Scientist: What makes this site on thioredoxin-dependent peroxiredoxin, a bacterial enzyme, a hard one chemically?

Colleague: It is mixed. The target offers greasy residues, chiefly I4, F7, I58 and F121, beside the prolines P5 and P52. Close by are the positive charges of R53, R61 and R125, plus polar groups on S56, T120 and the loop backbone. A binder has to cover the grease without stranding its own charges there. Everything we discuss, structures and binding effects alike, is a model prediction and not an experimental finding.

Scientist: Here are the two sequences.
Target: MVWIPGFGRYKAQPGNRVGDHAPDFTLKDDGGHDVTLSHEVGERPVVLVFYPRAGSPICTRQMCSLRDGWGELTARARVFGISYDDVDAIRRFKHDEKLPFVLLSDSDKSVARKYGVHGTFAPARVTFVIDSSGKIESVIEHIKAGDHAAQILASLPRDAGA
Starting binder: SPREEAEEFVAQGEALLAYYSREELETVLEKIDIQIDYFRGEGDEEMLEILRRFREKVLRRLQ

Modelled complex:
Amino acid sequence: MVWIPGFGRYKAQPGNRVGDHAPDFTLKDDGGHDVTLSHEVGERPVVLVFYPRAGSPICTRQMCSLRDGWGELTARARVFGISYDDVDAIRRFKHDEKLPFVLLSDSDKSVARKYGVHGTFAPARVTFVIDSSGKIESVIEHIKAGDHAAQILASLPRDAGA
Amino acid sequence: SPREEAEEFVAQGEALLAYYSREELETVLEKIDIQIDYFRGEGDEEMLEILRRFREKVLRRLQ
Repeated sequence: MVWIPGFGRYKAQPGNRVGDHAPDFTLKDDGGHDVTLSHEVGERPVVLVFYPRAGSPICTRQMCSLRDGWGELTARARVFGISYDDVDAIRRFKHDEKLPFVLLSDSDKSVARKYGVHGTFAPARVTFVIDSSGKIESVIEHIKAGDHAAQILASLPRDAGA
Repeated sequence: SPREEAEEFVAQGEALLAYYSREELETVLEKIDIQIDYFRGEGDEEMLEILRRFREKVLRRLQ
């Protein structure tokens, strides 16, 4: 995959590798409400989908893959999409594409930095799978937009939501 | 700086333009549009013109 200047890619650092405790954060969701990662951990795996821009054709294809596979995804995990877009932009994106999962606004880029996916213009397209103990189970760096639901399902802990 | 990164992006993209697959062209187009939004917010008309010109080249390759 070709790296492009000014855009993020996964940079391994303390706190973002497989086996590390996932960095905690609080972000506004698409309804303007606070979501705190540590409050979501425990029952099911948590999947953090970093994506460059709400409404782009590639991000739309990626998120529609998750929507189309939602029945199996929601049975096994909590899914959060994260971008630099503000709350109004992610609300529109969720509405327009009928996304059934929560979107989060990292407008100050702080969470992208904690997860080592920061870029000047956008976060890297990277997905983190966090197990029920709050540890990073896998990092998906090579996203196939139309197949992203299948990539996530293959990366979930074996007994997730069983 | 954001401006230097954007200039490097355009220079690299133009040098590789003939070699990009369709999927890579779509990725480049996404990144152009993200940068256009950024520099519109900054009021950097010179960088916007550079990005818009490159965008036209990418679109012609996608046709």

Colleague: The binder lays two helices on the site. Each round changes the current lead, and a change is kept only if it ranks higher.

Scientist: Round one is E5D/Y38Q, one substitution on each helix. What do the old residues do?

Colleague: The binder's E5, on helix 1, rests on the target's G6 and hydrogen-bonds to T120. Y38, on helix 2, covers F121. The pair ranks far lower, so the start remains the lead. D5 now meets only P5, and its hydrogen bond is gone, while Q38 still lies on F121. Aspartate is shorter than glutamate, which probably costs reach, but the two effects can't be separated.

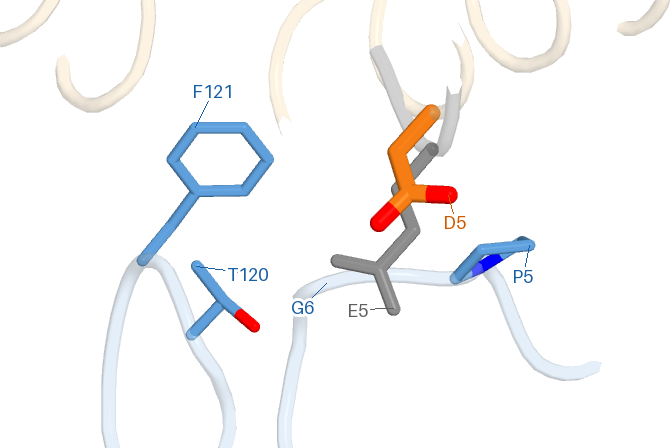
Close-up of E5D near target residues P5, G6, T120 and F121, with the old side chain gray, the new one orange and the target blue. In every panel, a dashed line is a polar contact in that particular model; some don't hold up in repeat predictions, and the text doesn't count them.

Scientist: Next is E30P, in the middle of helix 2. What is at stake?

Colleague: E30 lies against the target's P52, S56 and I58, hydrogen-bonds to S56 and forms a salt bridge with R125. The substitution is predicted to be severely harmful, and the lead stands. The model can't place P30 reliably. Proline tends to break helices, so the damage may well extend beyond the lost charge.

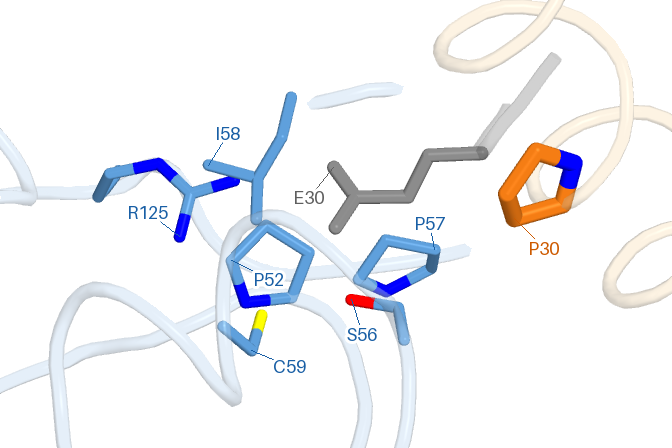
Close-up of E30P near target residues P52, S56, P57, I58, C59 and R125.

Scientist: And P2D/E26L?

Colleague: P2, at the start of helix 1, sits on the target's T120 and F121. E26, on helix 2, pairs its charge with R61. Predicted affinity falls sharply, and the lead is unchanged. D2 only grazes T120 and F121, L26 only grazes I58, and E30 loses P52. A charged aspartate is likely a poorer partner for F121 than proline is, though E26L may share the blame.

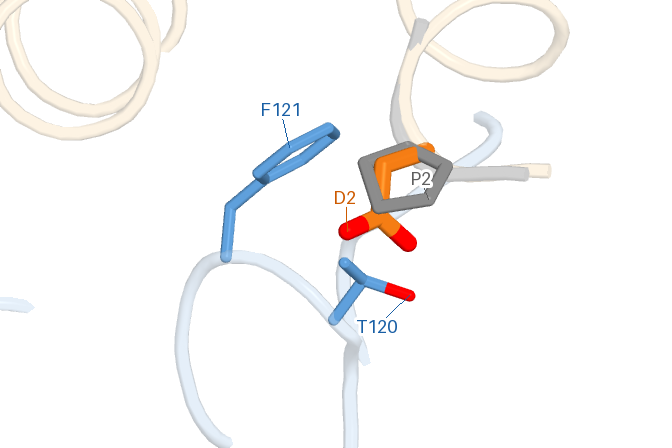
Close-up of P2D near target residues T120 and F121.

Scientist: Then Q12F/F39H, which adds one aromatic ring and replaces another.

Colleague: Q12, on helix 1, makes slight contact with the target's W3, I4 and P5. F39, on helix 2, is firmly against F121. This version ranks far lower and is dropped. F12 keeps only a light touch on W3, H39 a light touch on F121, and E30 again loses P52. Histidine is more polar than phenylalanine, which may weaken its hold on F121, but the round doesn't isolate either change.

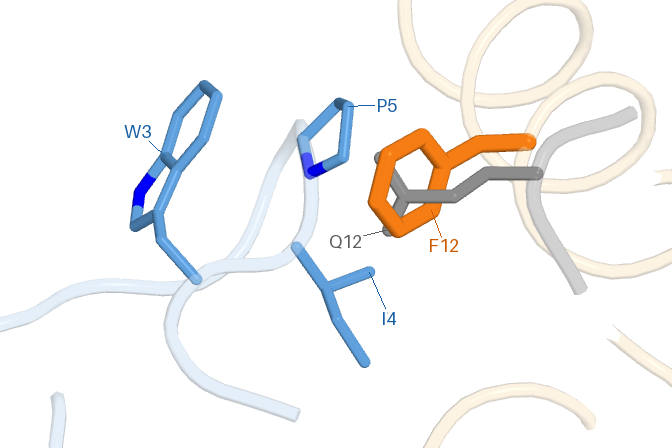
Close-up of Q12F near target residues W3, I4 and P5.

Scientist: What about E26D/K31A, both on helix 2?

Colleague: E26 has that salt bridge with the target's R61, and K31 lies over I4 and F7. Together they are predicted to bind better, and this becomes the current lead. D26 loses the salt bridge and just brushes I58, while A31 still touches I4 and F7. Elsewhere, E5 and Q12 gain side-chain hydrogen bonds to the backbones of G6 and W3, F9 gains P5, and Q35 loses F7. Taking a charged lysine off a greasy patch is a plausible reason, but the credit is shared.

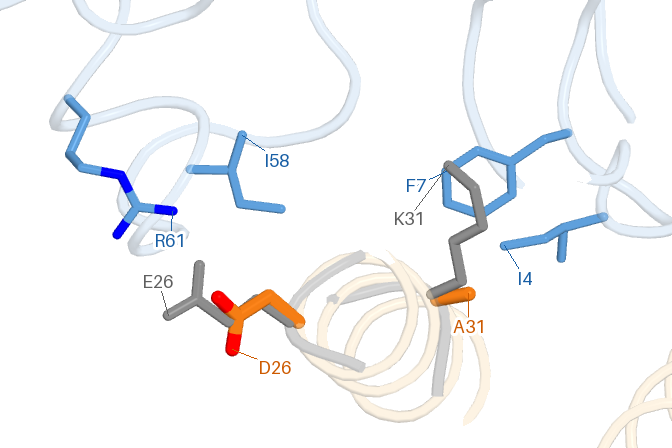
Close-up of K31A and E26D near target residues I4, F7, I58 and R61.

Scientist: Now P2I, alone. Isoleucine is greasy too.

Colleague: P2 still rests on the target's T120 and F121. The substitution ranks lower, so proline stays. I2 touches the same two residues; E5 loses its hydrogen bond to the G6 backbone, and Q35 regains F7. The contacts don't clearly explain the drop.

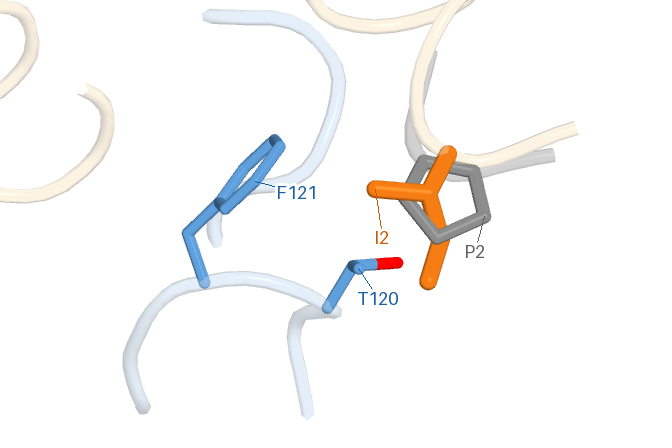
Close-up of P2I near target residues T120 and F121.

Scientist: F9L/Q35N trims both helices. What do those residues hold?

Colleague: F9, on helix 1, covers the target's I4 and P5, and Q35, on helix 2, lies on F121. The pair is predicted to bind much more weakly, and the lead stands. Neither new side chain can be placed with confidence. Both are smaller than the originals, so lost coverage is a reasonable guess, with no way to divide it.

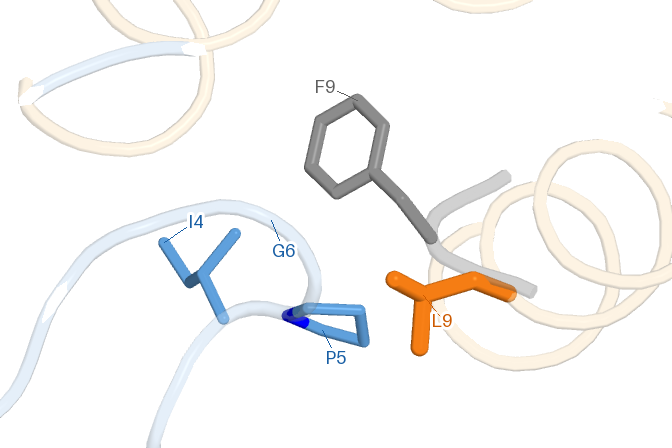
Close-up of F9L, laid onto the earlier design's pose, near target residues I4, P5 and G6.

Scientist: Y38H, on its own?

Colleague: Y38 is the residue against the target's F121. Predicted affinity is essentially unchanged, so the lead stays as it is. H38 also sits on F121, and Q35 regains F7. Both side chains are aromatic, which probably lets one stand in for the other.

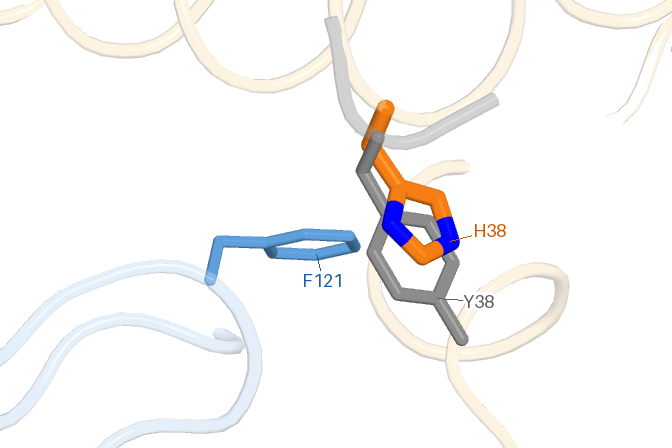
Close-up of Y38H near target residue F121.

Scientist: E5R/Y38I reverses a charge and removes a ring.

Colleague: In the lead, E5 hydrogen-bonds to the target's T120 and to the backbone of G6, while Y38 covers F121. The pair looks harmless, ranking about level, and isn't adopted. R5 gives up both hydrogen bonds but lies on G6 and F121. I38 stays on F121, Q35 regains F7, and I34 loses F121. Arginine's length may let new packing offset the lost bonds.

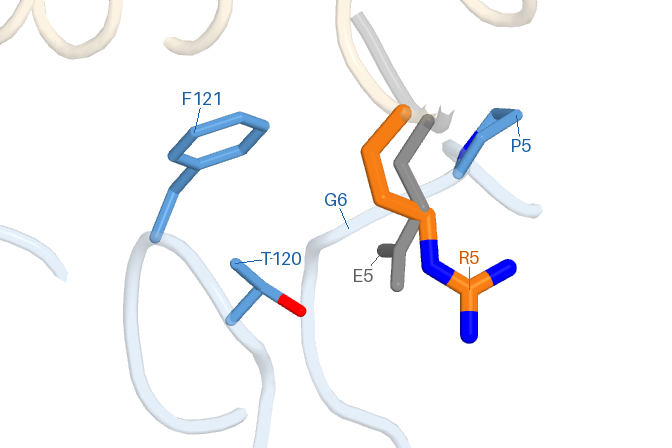
Close-up of E5R near target residues P5, G6, T120 and F121.

Scientist: F9W/E24V: a bigger ring on helix 1 and a lost charge on helix 2.

Colleague: F9 covers the target's I4 and P5; E24 lies on M1. The result ranks far lower, and the lead holds. W9 still meets I4 and P5, and V24 moves from M1 to V2. However, E8 loses P5, and Q12 loses its hydrogen bond to the W3 backbone. Tryptophan's extra bulk may disturb its neighbors, though E24V could contribute.

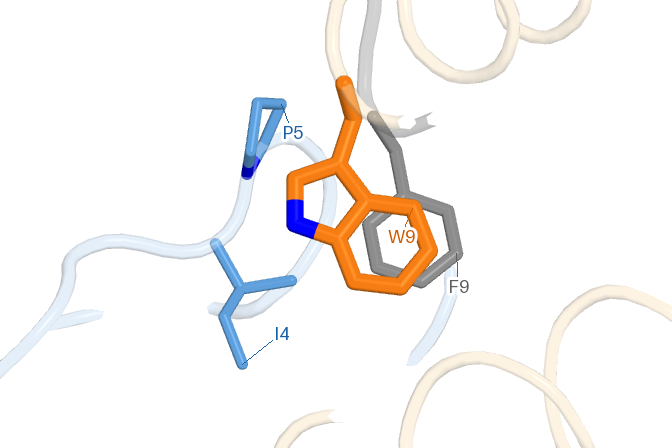
Close-up of F9W near target residues I4 and P5.

Scientist: Q35M, alone?

Colleague: Q35 touches the target's F121. The substitution is predicted to be helpful, and it joins the current lead. M35 reaches both F7 and F121. E5 gains P5 but loses its bond to the G6 backbone, D26 now rests on I58, and T27 on V2. A nonpolar side chain suits two phenylalanines better than a polar amide, and here the gain belongs to one change.

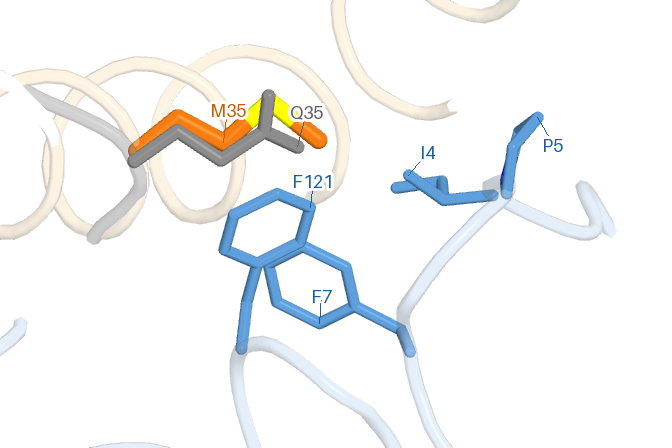
Close-up of Q35M near target residues I4, P5, F7 and F121.

Scientist: E5I/A6F puts more grease on helix 1.

Colleague: E5 lies on the target's P5 and G6 and hydrogen-bonds to T120; A6 just grazes F121. Predicted affinity drops a long way, and the lead is kept. I5 touches P5, G6, T120 and F121, yet F6 finds no stable partner and P2 loses both T120 and F121. The bulky F6 may be crowding helix 1, but the pair leaves that open.

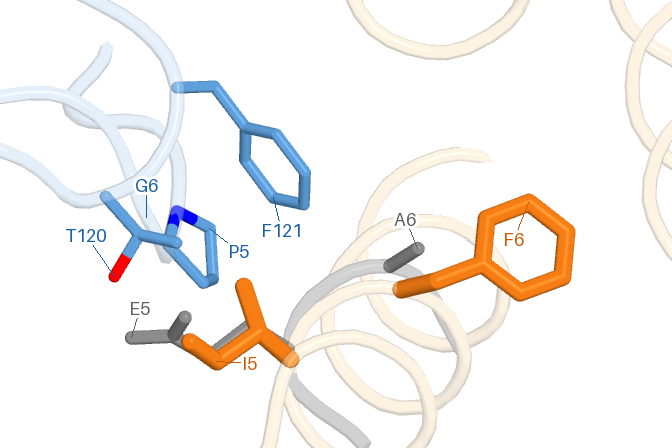
Close-up of E5I and A6F near target residues P5, G6, T120 and F121.

Scientist: D26E/M35Q restores two starting residues.

Colleague: D26 sits on the target's I58, and M35 on F7 and F121. The double change ranks lower, so both stay out. E26 recovers its salt bridge with R61, and Q35 still touches both phenylalanines; Q12 gains P5 while E5 loses it. The polar glutamine is the likelier cost, and the salt bridge evidently doesn't make up for it.

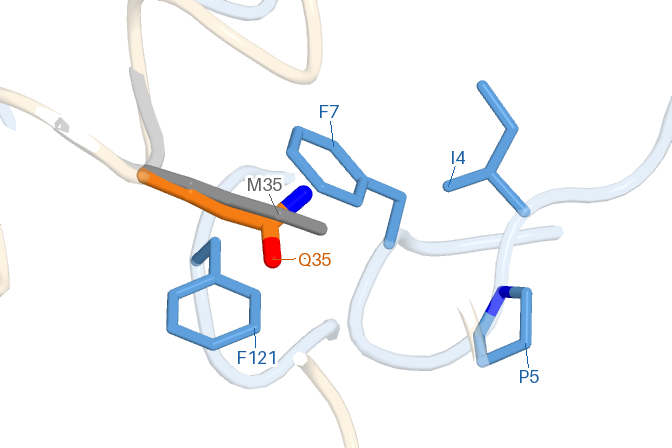
Close-up of M35Q near target residues I4, P5, F7 and F121.

Scientist: F9M/A31M places a methionine on each helix.

Colleague: F9 covers the target's I4 and P5, and A31 lies on I4 and F7. The pair is predicted to bind more tightly and becomes the current lead. M9 keeps only P5, but M31 spans I4, G6, F7 and F121. E5 regains its bond to the G6 backbone and adds F121, and Q12 gains P5. In exchange, T27 loses V2, and I34 loses F7 and P52. The longer nonpolar M31 probably covers more grease, though F9M isn't tested apart from it.

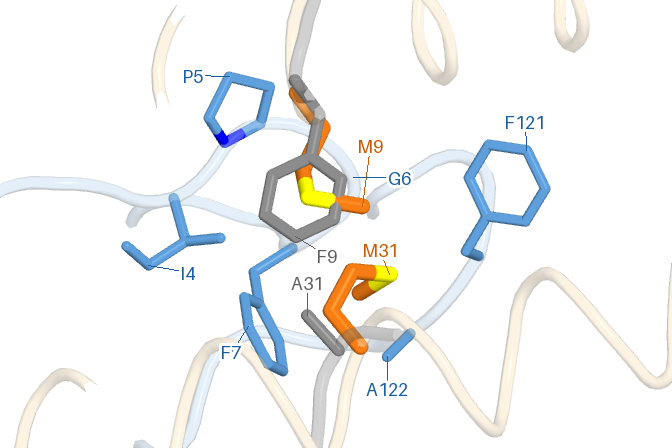
Close-up of A31M and F9M near target residues I4, P5, G6, F7, F121 and A122.

Scientist: E5Q/D26F removes two negative charges.

Colleague: E5 rests on the target's P5, G6 and F121, with hydrogen bonds to T120 and the G6 backbone. D26 sits on I58. This is predicted to be strongly harmful, and the lead remains. Q5 keeps P5, G6 and the T120 bond, but loses F121 and the G6 backbone. F26 merely brushes I58. I34 gains F7, P52 and A122, while M9 loses P5 and Q12 loses both P5 and the W3 backbone. Losing negative charge near the target's arginines may hurt, but neither change is isolated.

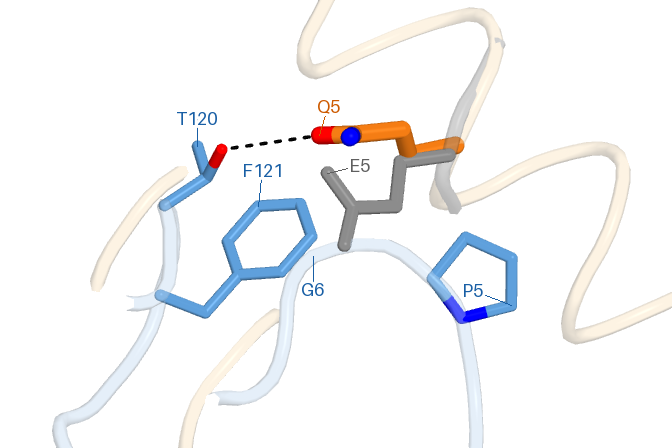
Close-up of E5Q near target residues P5, G6, T120 and F121.

Scientist: And D33Y/M35Q?

Colleague: D33, on helix 2, uses its own backbone to hydrogen-bond to the target's R53. M35 lies on F121. The pair ranks lower and is set aside. Y33 only skims R53, and Q35 stays on F121. T27 gains I4, while E5 loses P5 and G6, including the bond to the G6 backbone. Glutamine at 35 again accompanies a drop, consistent with a preference for a nonpolar side chain, but D33Y may matter too.

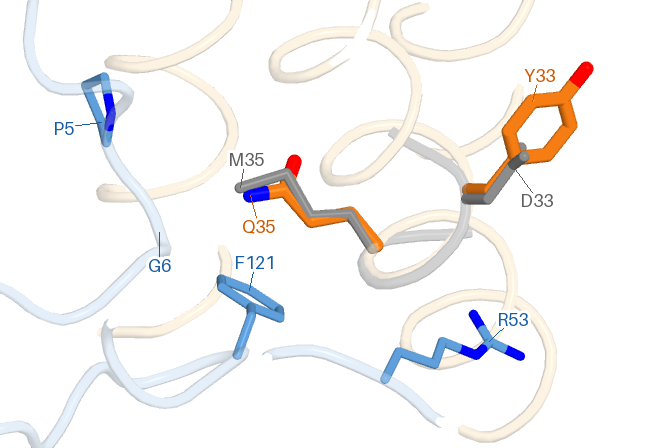
Close-up of M35Q and D33Y near target residues P5, G6, R53 and F121.

Scientist: So which design ends up best?

Colleague: The one from the F9M/A31M round. It differs from the start by F9M, E26D, K31M and Q35M, and it ranks far higher than the start.
Final binder: SPREEAEEMVAQGEALLAYYSREELDTVLEMIDIMIDYFRGEGDEEMLEILRRFREKVLRRLQ

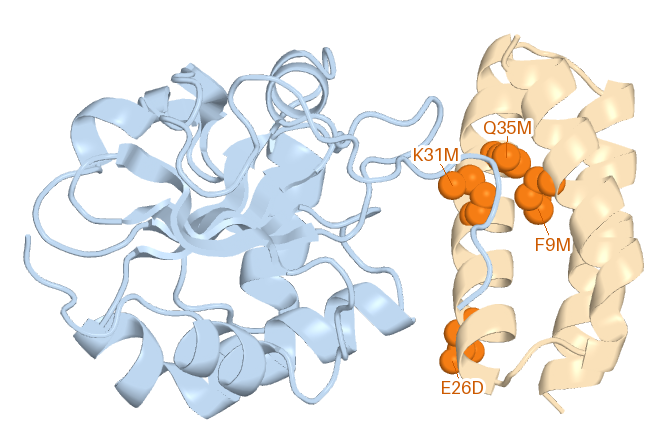
The whole final complex, with the target pale blue, the binder pale orange and the side chains that differ from the start as orange spheres.

Scientist: What does this target want from a binder?

Colleague: The predictions favor nonpolar side chains on helix 2 where it crosses the target's I4, F7 and F121. Position 35 is the clearest case: methionine beats glutamine on its own. Position 31 points the same way, from lysine to alanine to methionine, though always alongside another change. Position 38 accepts tyrosine or histidine, and apparently isoleucine, against F121. Phenylalanine at 39 also serves there.

Scientist: And the charged positions?

Colleague: E30 meets S56 and R125 and is worth keeping, though only proline was tried there. At 26, the acids outlast leucine and phenylalanine, but every test was paired. Glutamate at 5 is a sound choice: aspartate, glutamine and isoleucine all came in losing pairs, while arginine held level in one.

Scientist: What about the rest of helix 1, and what should be avoided?

Colleague: Keep proline at 2, since isoleucine alone ranks lower. Position 9 wants a nonpolar side chain that fits P5; methionine works in the best design, while leucine and tryptophan appeared in losing pairs. Q12 is useful for its bond to the W3 backbone. Avoid proline inside helix 2 and a polar residue at 35, and be wary of added bulk on helix 1.